Mutational analysis of a minibinder against CGI-121

A glutamate flanked by hydrophobic side chains lay at the centre of the chosen site on the kinase binding protein CGI-121 from Methanosarcinaceae. The starting design, a helical minibinder of 71 residues, was modelled against this surface. Every structure and every statement about binding below came from computational prediction, not from measurement.

Target sequence, possibly one domain of the full protein: MHVEFIGGRIFIEDLKPFLRTIADISKTNNCTIQALNADKVAGEKHLQFAVVKACRAFVQERNAAKDIGIEIMRYASGKRQIEEAFSMGVRQGQNNIVFIVRGEACSVSSCMDILKQMLVSADVIKYLPSKRDEIIIQFGITADEITVVGEQMIQELVIERVALVDVLK

Starting binder sequence: SNETKKIFAEQAKELAEVKNSGLPKIEKLEKQREIYLEGAKKVKDEPDLATYHNLRAKFVKIIIEKEKKKQ

A model of the two together, with the target as the first chain:
């Protein structure tokens, strides 16, 4: 299985038709596509960790969601409950978006070509200070934690939160 | 798992004992770091838990380095 990330900007007029379009691309090209709000993404390592954790949950048959795209979003969001994981989803209007694309290499390549045409190219995946407030709210990171370990460690604090999802379940 | 819950419960007791000790601040931090490093060994077969413990140890190491610079 191959995994790729692609980020950019998109205006979503209506959420339901948008999600149907993504589902149709996924089905036609035989890959998994999951859209996330990139303003809550703390870099590529954050997404990679969430993907690995979701895949492991499926292999061990302990996944909470039946769809692996939703399971990836659940871990990426730092939330245990599926309904809370939608806080990491896209919304109507202007979005900084990342697509997580998973499947066989040729299927992923085909999906990536289609998804690129839907986006205004922008480096929205990396952590930037402009994302700070949305990220600390999403993951419940405290000012005291940041003061103690430093602003440069916010990405690691996010990964720490993701690592704990389902741990004491 | 029940084993995971037991490991975390034991760690909480060890961390509380260190917190309530009369030891100097740096010695408390060194003991806290060792608790997390030993935790990483106990959970090495669960990569998520190992990642958590190694990150906690890293955070404590940063605190130790800051405290040593004050002295």
């Amino acid at each position: 299985m191959h995994v790729e990330f692609i980020g950019g900007r998109i205006f979503i007029e209506d959420l339901k038709p948008f999600l149907r379009t993504i589902a149709d691309i996924s089905k036609t090209n035989n890959c998994t596509i999951q859209a996330l709000n990139a303003d809550k993404v703390a870099g590529e390592k954050h997404l990679q960790f969430a993907v690995v954790k979701a895949c492991r949950a499926f292999v061990q048959e302990r996944n909470a969601a039946k769809d692996i795209g939703i399971e990836i979003m659940r871990y990426a969001s730092g939330k245990r409950q599926i309904e809370e994981a939608f806080s990491m989803g896209v919304r109507q209007g202007q979005n900084n978006i990342v697509f997580i694309v998973r499947g066989e290499a040729c299927s992923v390549s085909s999906c990536m070509d289609i998804l690129k045409q839907m986006l205004v190219s922008a480096d929205v995946i990396k952590y930037l200070p402009s994302k700070r407030d949305e990220i600390i709210i999403q993951f419940g990171i405290t000012a005291d934690e940041i003061t103690v370990v430093g602003e440069q460690m916010i990405q690691e604090l996010v990964i720490e939160r993701v690592a704990l999802v389902d741990v004491l379940k | 798992s029940n084993e995971t819950k037991k490991i975390f419960a034991e760690q909480a007791k060890e961390l509380a004992e260190v917190k309530n000790s009369g030891l100097p601040k740096i010695e408390k931090l060194e003991k806290q770091r060792e608790i997390y490093l030993e935790g990483a060994k106990k959970v090495k077969d669960e990569p998520d838990l190992a990642t958590y413990h190694n990150l906690r140890a890293k955070f404590v190491k940063i605190i130790i380095e800051k405290e040593k610079k004050k002295q």

The binder lay on the target mainly through its third helix. At one end of that helix, Asp48 formed salt bridges with target Lys53 and Arg56. In the middle, the binder's own Arg56 paired with the central glutamate, Glu160, and at the far end Lys66 reached a target loop. Each trial applied one or more mutations to the running best, initially the starting design, and was compared with it. All mutated positions belong to the binder.

Trial 1 tested Leu55Phe in the middle of the third helix, where the leucine packed against target Glu156, Ile159 and Glu160. The variant was flagged as probably far looser than the running best. No reliable placement of the binder emerged, so the new contacts could not be read. A rigid aromatic ring may have been too large for a space that suited leucine.

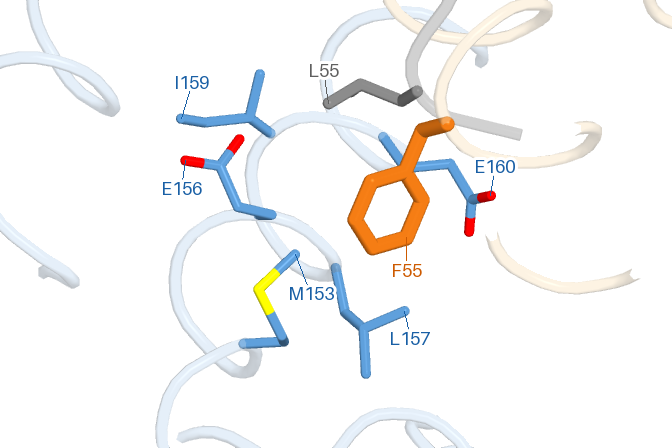
Leu55Phe near target Glu156, Ile159 and Glu160, with the old side chain in gray, the new one in orange and target residues in blue. The close-ups each come from a single predicted structure, whose polar contacts are dashed; some don't hold up in repeat predictions, and the text doesn't count them.

Trial 2 combined Thr4Ala, Lys5Phe, Tyr52His and Phe59Leu. Thr4 and Lys5, in the first helix, only grazed target Val167 and Lys169, respectively. Tyr52 rested on target Glu160 and Leu164, and Phe59 covered Val149, Met153, Glu156, Leu157 and Glu160. Much weaker binding was computed for this set, and the complex was not modelled with confidence. Shrinking the broadly engaged Phe59 was a plausible cause, but no mutation was isolated.

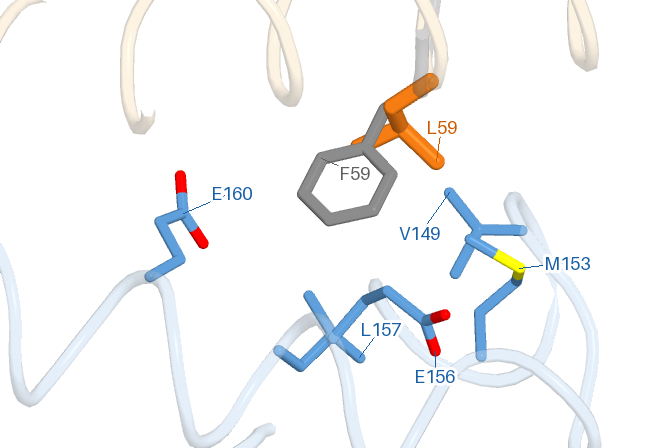
Phe59Leu near target Val149, Met153 and Leu157, with the variant superimposed on the earlier design's pose.

Trial 3 introduced Lys66Met near the end of the third helix, where the lysine donated a hydrogen bond to the backbone of target Val148. Predicted binding dropped sharply, leaving no dependable model of the complex. Methionine resembles lysine in shape but lacks its amino group, so loss of the hydrogen bond probably contributed.

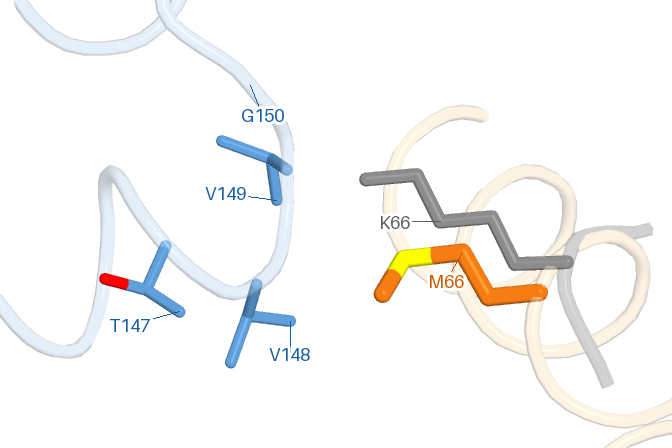
Lys66Met beside target Thr147, Val148, Val149 and Gly150.

Trial 4 examined Tyr52Trp, enlarging the ring that lay against target Glu160 and Leu164. The modelled grip on the target neither tightened nor loosened appreciably, and the running best was kept. Tryptophan retained those contacts and also reached target Ala163. The position evidently accommodated a larger ring, but the added contact brought no clear benefit.

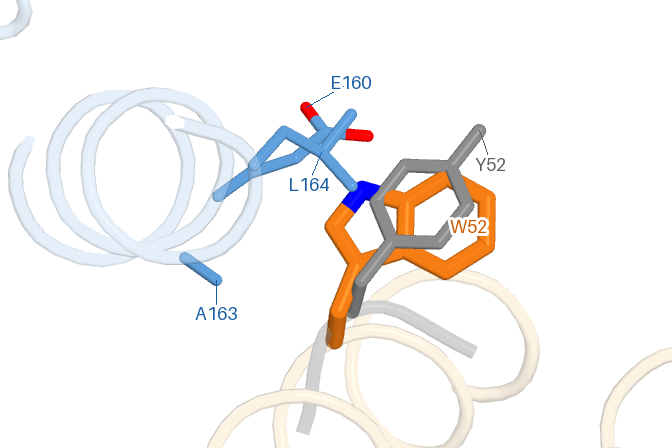
Tyr52Trp beside target Glu160, Ala163 and Leu164.

Trial 5 brought together Ser1Leu, Lys5Arg, Leu55Phe and Lys58Tyr. Ser1 had no consistent target contact and Lys5 brushed target Lys169, while Leu55 sat on Glu156, Ile159 and Glu160 and Lys58 lay against Met153. This variant was judged likely to bind far more loosely than the running best, and its position on the target was uncertain. Leu55Phe alone had produced a similar result, so the trial said little about the other mutations.

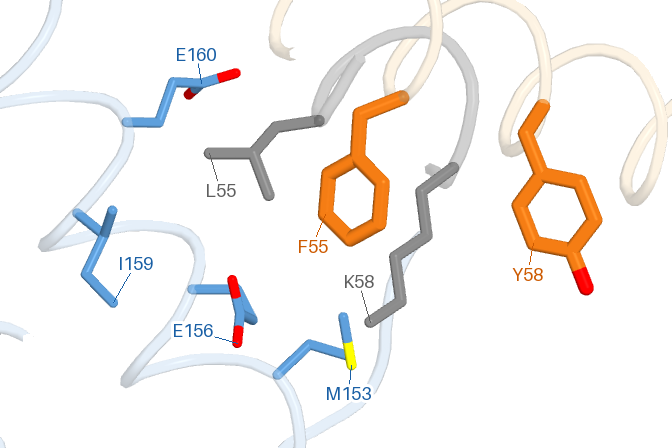
Leu55Phe and Lys58Tyr near target Met153, Glu156, Ile159 and Glu160.

Trial 6 comprised Lys5Leu, Asp48Phe, Leu49Trp and Ile62Trp. Lys5 was marginal to the interface, Asp48 paired with target Lys53 and Arg56, Leu49 contacted Val167, and Ile62 contacted Met153. The calculation gave much weaker binding and no trustworthy bound arrangement. Removing an acid from a basic patch and crowding the interface with large rings could each have been costly, but their effects could not be separated.

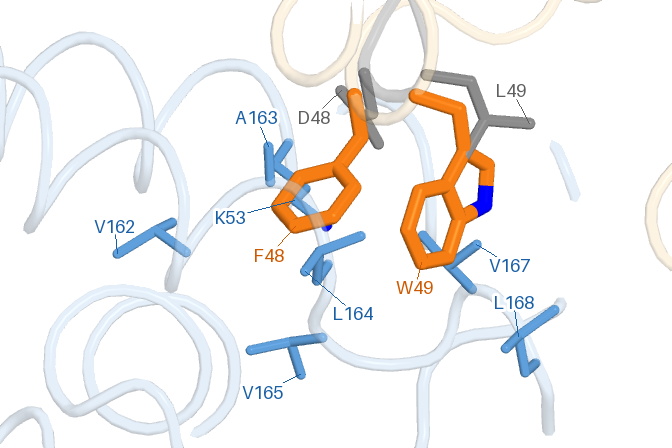
Asp48Phe and Leu49Trp near target Lys53, Leu164 and Val167, with the variant superimposed on the earlier design's pose.

Trial 7 applied Leu49His, Tyr52Trp, Ile63Met and Lys66Arg along the third helix. On the target, Leu49 touched Val167, Tyr52 touched Glu160 and Leu164, Ile63 touched Val148, and Lys66 bonded to the Val148 backbone. Given these mutations, predicted binding fell steeply, and the binder could not be placed reliably. Since Tyr52Trp had been tolerated alone, the cause probably lay in the other mutations or their combination. A polar histidine against Val167 was one candidate.

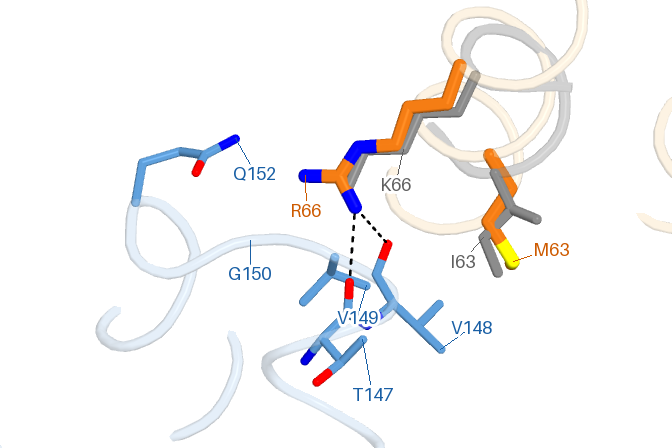
Lys66Arg and Ile63Met near target Thr147, Val148, Val149 and Gln152.

Trial 8 tested Thr51Val at a residue that packed against target Phe49. The variant's predicted hold on the target was essentially unchanged, and the mutation was not adopted. Valine kept the Phe49 contact. The two side chains are nearly the same shape, which suggested that the threonine hydroxyl mattered little here.

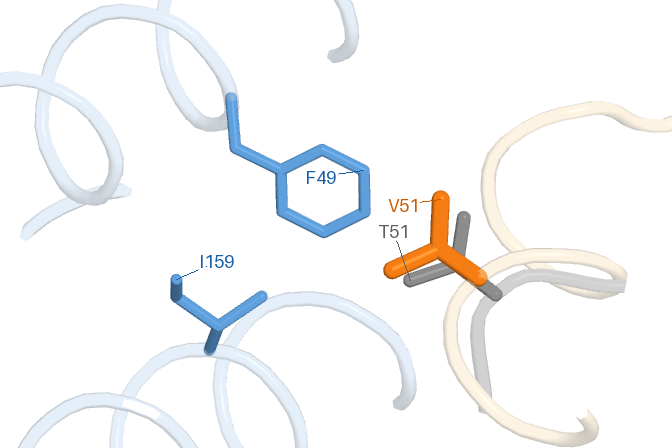
Thr51Val beside target Phe49 and Ile159.

Trial 9 introduced Tyr52Val, replacing the ring that contacted target Glu160 and Leu164. The variant was flagged as probably far tighter and became the running best. Valine packed against target Ala163 and Leu164 and did not reach Glu160. Elsewhere, binder Thr51 gained contact with Ala163, and Phe59 lost its contact with Glu160. A compact hydrophobic side chain may have let the helix settle closer to Ala163 without pressing a ring against the glutamate. This reading also fitted tryptophan, which had reached Ala163 but remained against Glu160.

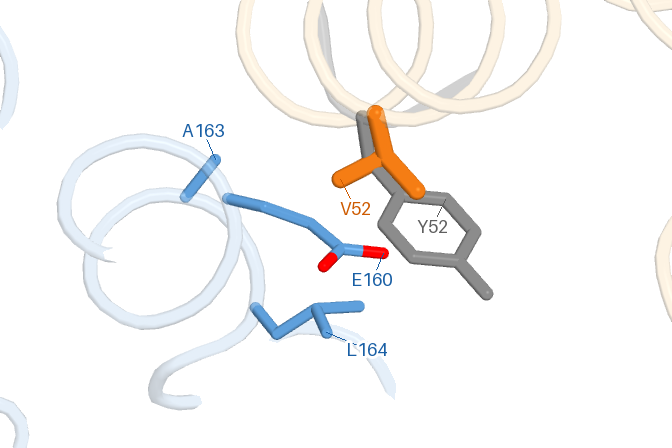
Tyr52Val beside target Glu160, Ala163 and Leu164.

Trial 10, built on the Val52 design, examined Ile26Leu in the second helix, at a residue with no persistent target contact. Computed binding was about the same, so isoleucine was retained. Leucine likewise stayed clear of the target, and a conservative exchange away from the interface would be expected to have little effect.

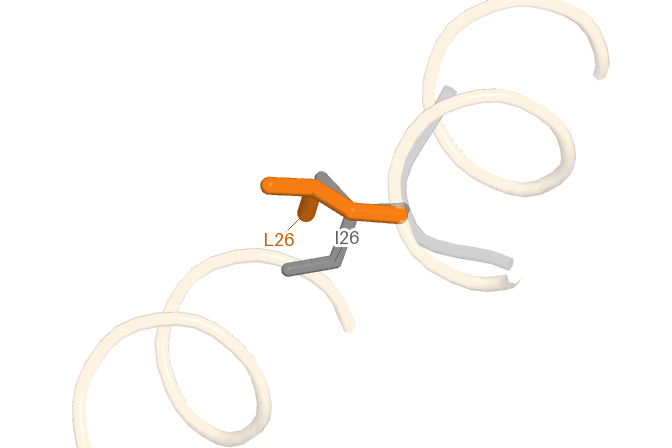
Ile26Leu, with no target residue close enough to be drawn.

Trial 11 tested Arg56Ser at the binder arginine that formed the salt bridge with target Glu160. Binding was predicted to drop substantially, and no credible complex was obtained. Serine is short and uncharged, so it probably left the glutamate without a counter-charge in the middle of the interface.

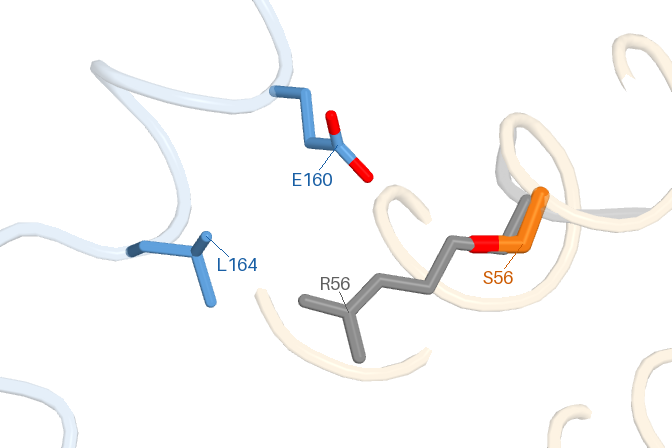
Binder Arg56Ser beside target Glu160 and Leu164.

Trial 12 introduced Leu55Asp at the leucine lying on target Glu156, Ile159 and Glu160. The modelled grip loosened greatly, with no well-defined position for the binder. Aspartate would have brought a negative charge next to two glutamates and withdrawn hydrophobic cover from Ile159. Together with the phenylalanine result, this suggested that both size and nonpolar character mattered at position 55.

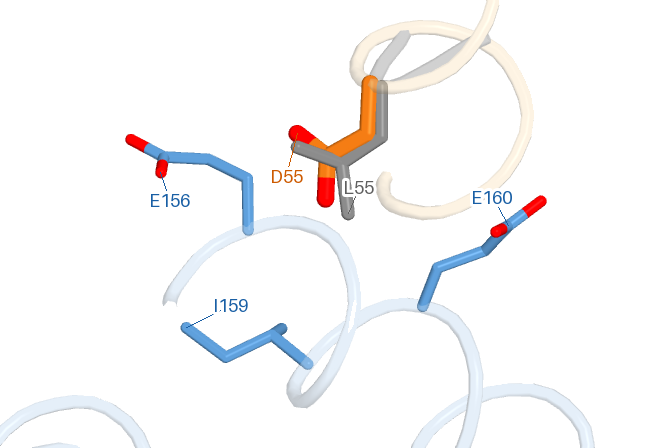
Leu55Asp near target Glu156, Ile159 and Glu160, with the variant superimposed on the earlier design's pose.

Trial 13 examined Lys66Leu. In the running best, the lysine hydrogen-bonded to the backbone of both target Thr147 and Val148. The variant was rated as probably looser than the running best. Leucine made only glancing contact with Val148 and, like methionine, had no side-chain donor for the backbone carbonyls. The predicted loss was smaller than with methionine, perhaps because Val52 now supported the interface, although the two were not compared in the same design.

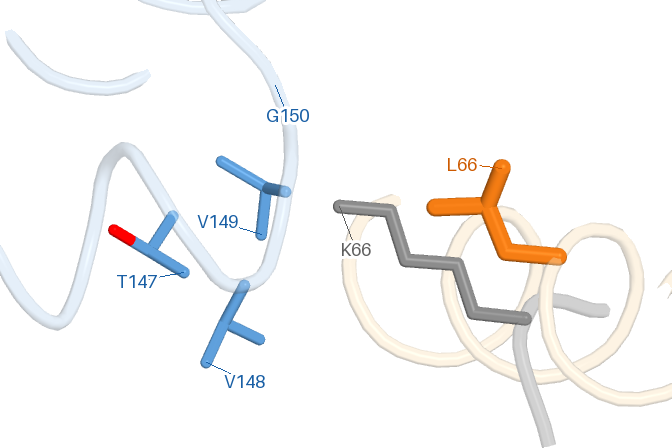
Lys66Leu beside target Thr147, Val148, Val149 and Gly150.

Trial 14 combined Ser1Gly, Glu30Gln, Ile62Val and Ile63Gln. Ser1 skimmed target Val167 and Lys169, and Glu30, in the second helix, had no regular target contact. Ile62 packed against target Val149 and Met153, and Ile63 against Val148. Tighter binding was computed, and all four mutations passed into the new running best. Val62 and Gln63 kept the same partners, Gly1 grazed only Lys169, and Gln30 remained off the interface. Binder Phe8 lost its contact with target Val167. These contacts did not explain the gain, and no single mutation could be credited.

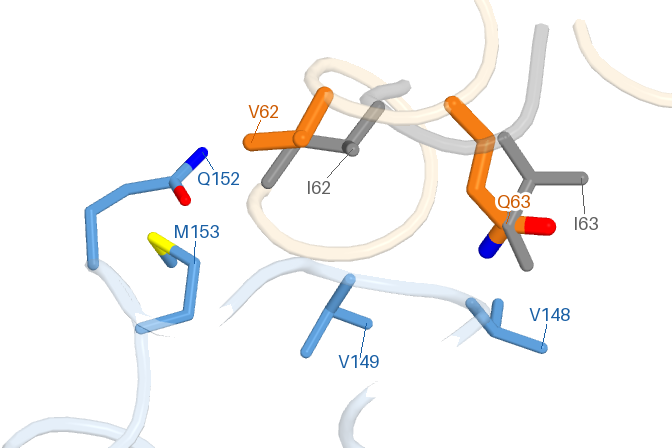
Ile62Val and Ile63Gln beside target Val148, Val149, Gln152 and Met153.

Trial 15 applied Lys5Asp, Asp48Asn, Leu55Ser and Phe59Gly. Lys5 lightly touched target Leu168 and Lys169, and Asp48 paired with Lys53 and Arg56. Leu55 packed on target Glu156, Ile159 and Glu160, and Phe59 on Val149, Met153, Glu156 and Leu157. Predicted binding fell markedly, and the binder adopted a different pose. Asp5 now formed a salt bridge with target Lys53 and touched Val167, but lay near the like-charged Asp166. Asn48 moved to Ile159, Ser55 moved to Val149 and Met153, and Gly59 scarcely reached Val148. Losing the charge at position 48 together with the central hydrophobic side chains probably removed what had held the helix in register.

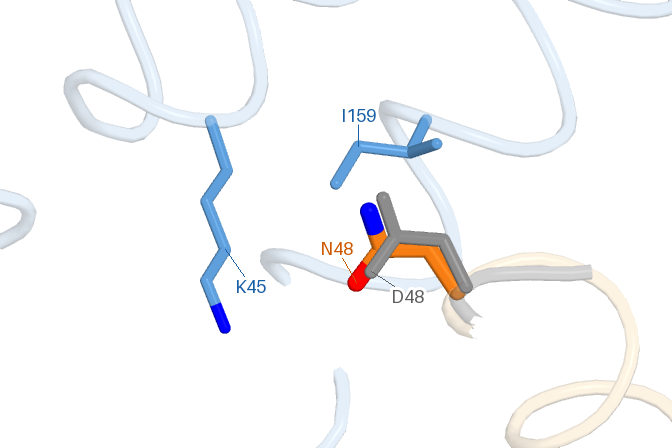
Asp48Asn near target Lys45 and Ile159, with the old binder superimposed on the new pose.

Trial 16 tested Lys66Arg alone, at the lysine bonded to the backbone of target Thr147 and Val148. The predicted grip held about level, and lysine was kept. Arginine hydrogen-bonded to the Thr147 backbone, and binder Phe59 regained contact with target Glu160. Unlike methionine and leucine, arginine preserved a long, positively charged donor, which probably explained why it was tolerated.

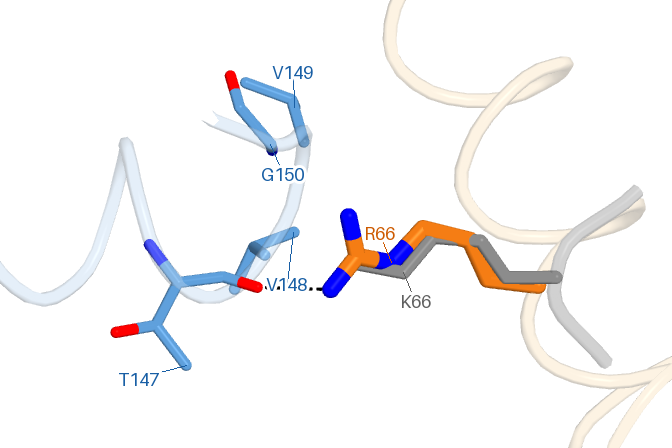
Lys66Arg beside target Thr147, Val148, Val149 and Gly150.

The best design overall was that of trial 14, carrying Ser1Gly, Glu30Gln, Tyr52Val, Ile62Val and Ile63Gln. It was predicted to bind far better than the starting design, and its interface was modelled with confidence.

Final binder sequence: GNETKKIFAEQAKELAEVKNSGLPKIEKLQKQREIYLEGAKKVKDEPDLATVHNLRAKFVKVQIEKEKKKQ

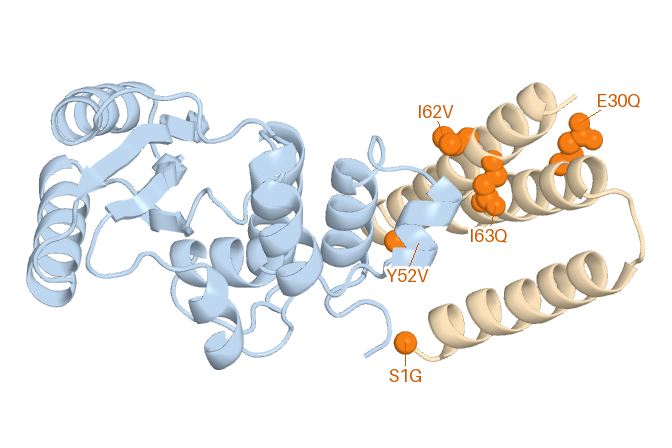
The final complex, with the target in pale blue, the binder in pale orange and side chains that differ from the start as orange spheres.

Overall, the predictions favored a helix with closely fitted hydrophobic side chains and charged partners for the target's polar groups. The clearest single gain came from a compact valine at position 52, against target Ala163 and Leu164, in place of an aromatic ring. Position 55 favored leucine over a ring or an acid. Position 56 favored arginine opposite target Glu160, and position 66 favored lysine or arginine as a donor to the Thr147 and Val148 backbone. Threonine and valine served about equally at position 51, against target Phe49.

Phe59, over target Val149, Met153 and Leu157, and Asp48, against target Lys53 and Arg56, also appeared worth keeping, although each was changed only alongside other mutations. In the final model, binder Lys58 added a salt bridge with target Glu156, Val62 and Gln63 covered Val149 and Val148, and Leu49 and Phe8 covered Val167 and Leu168. The changes that the predictions most clearly disfavored were added bulk or negative charge at position 55, loss of the partner for Glu160, and a nonpolar side chain at position 66.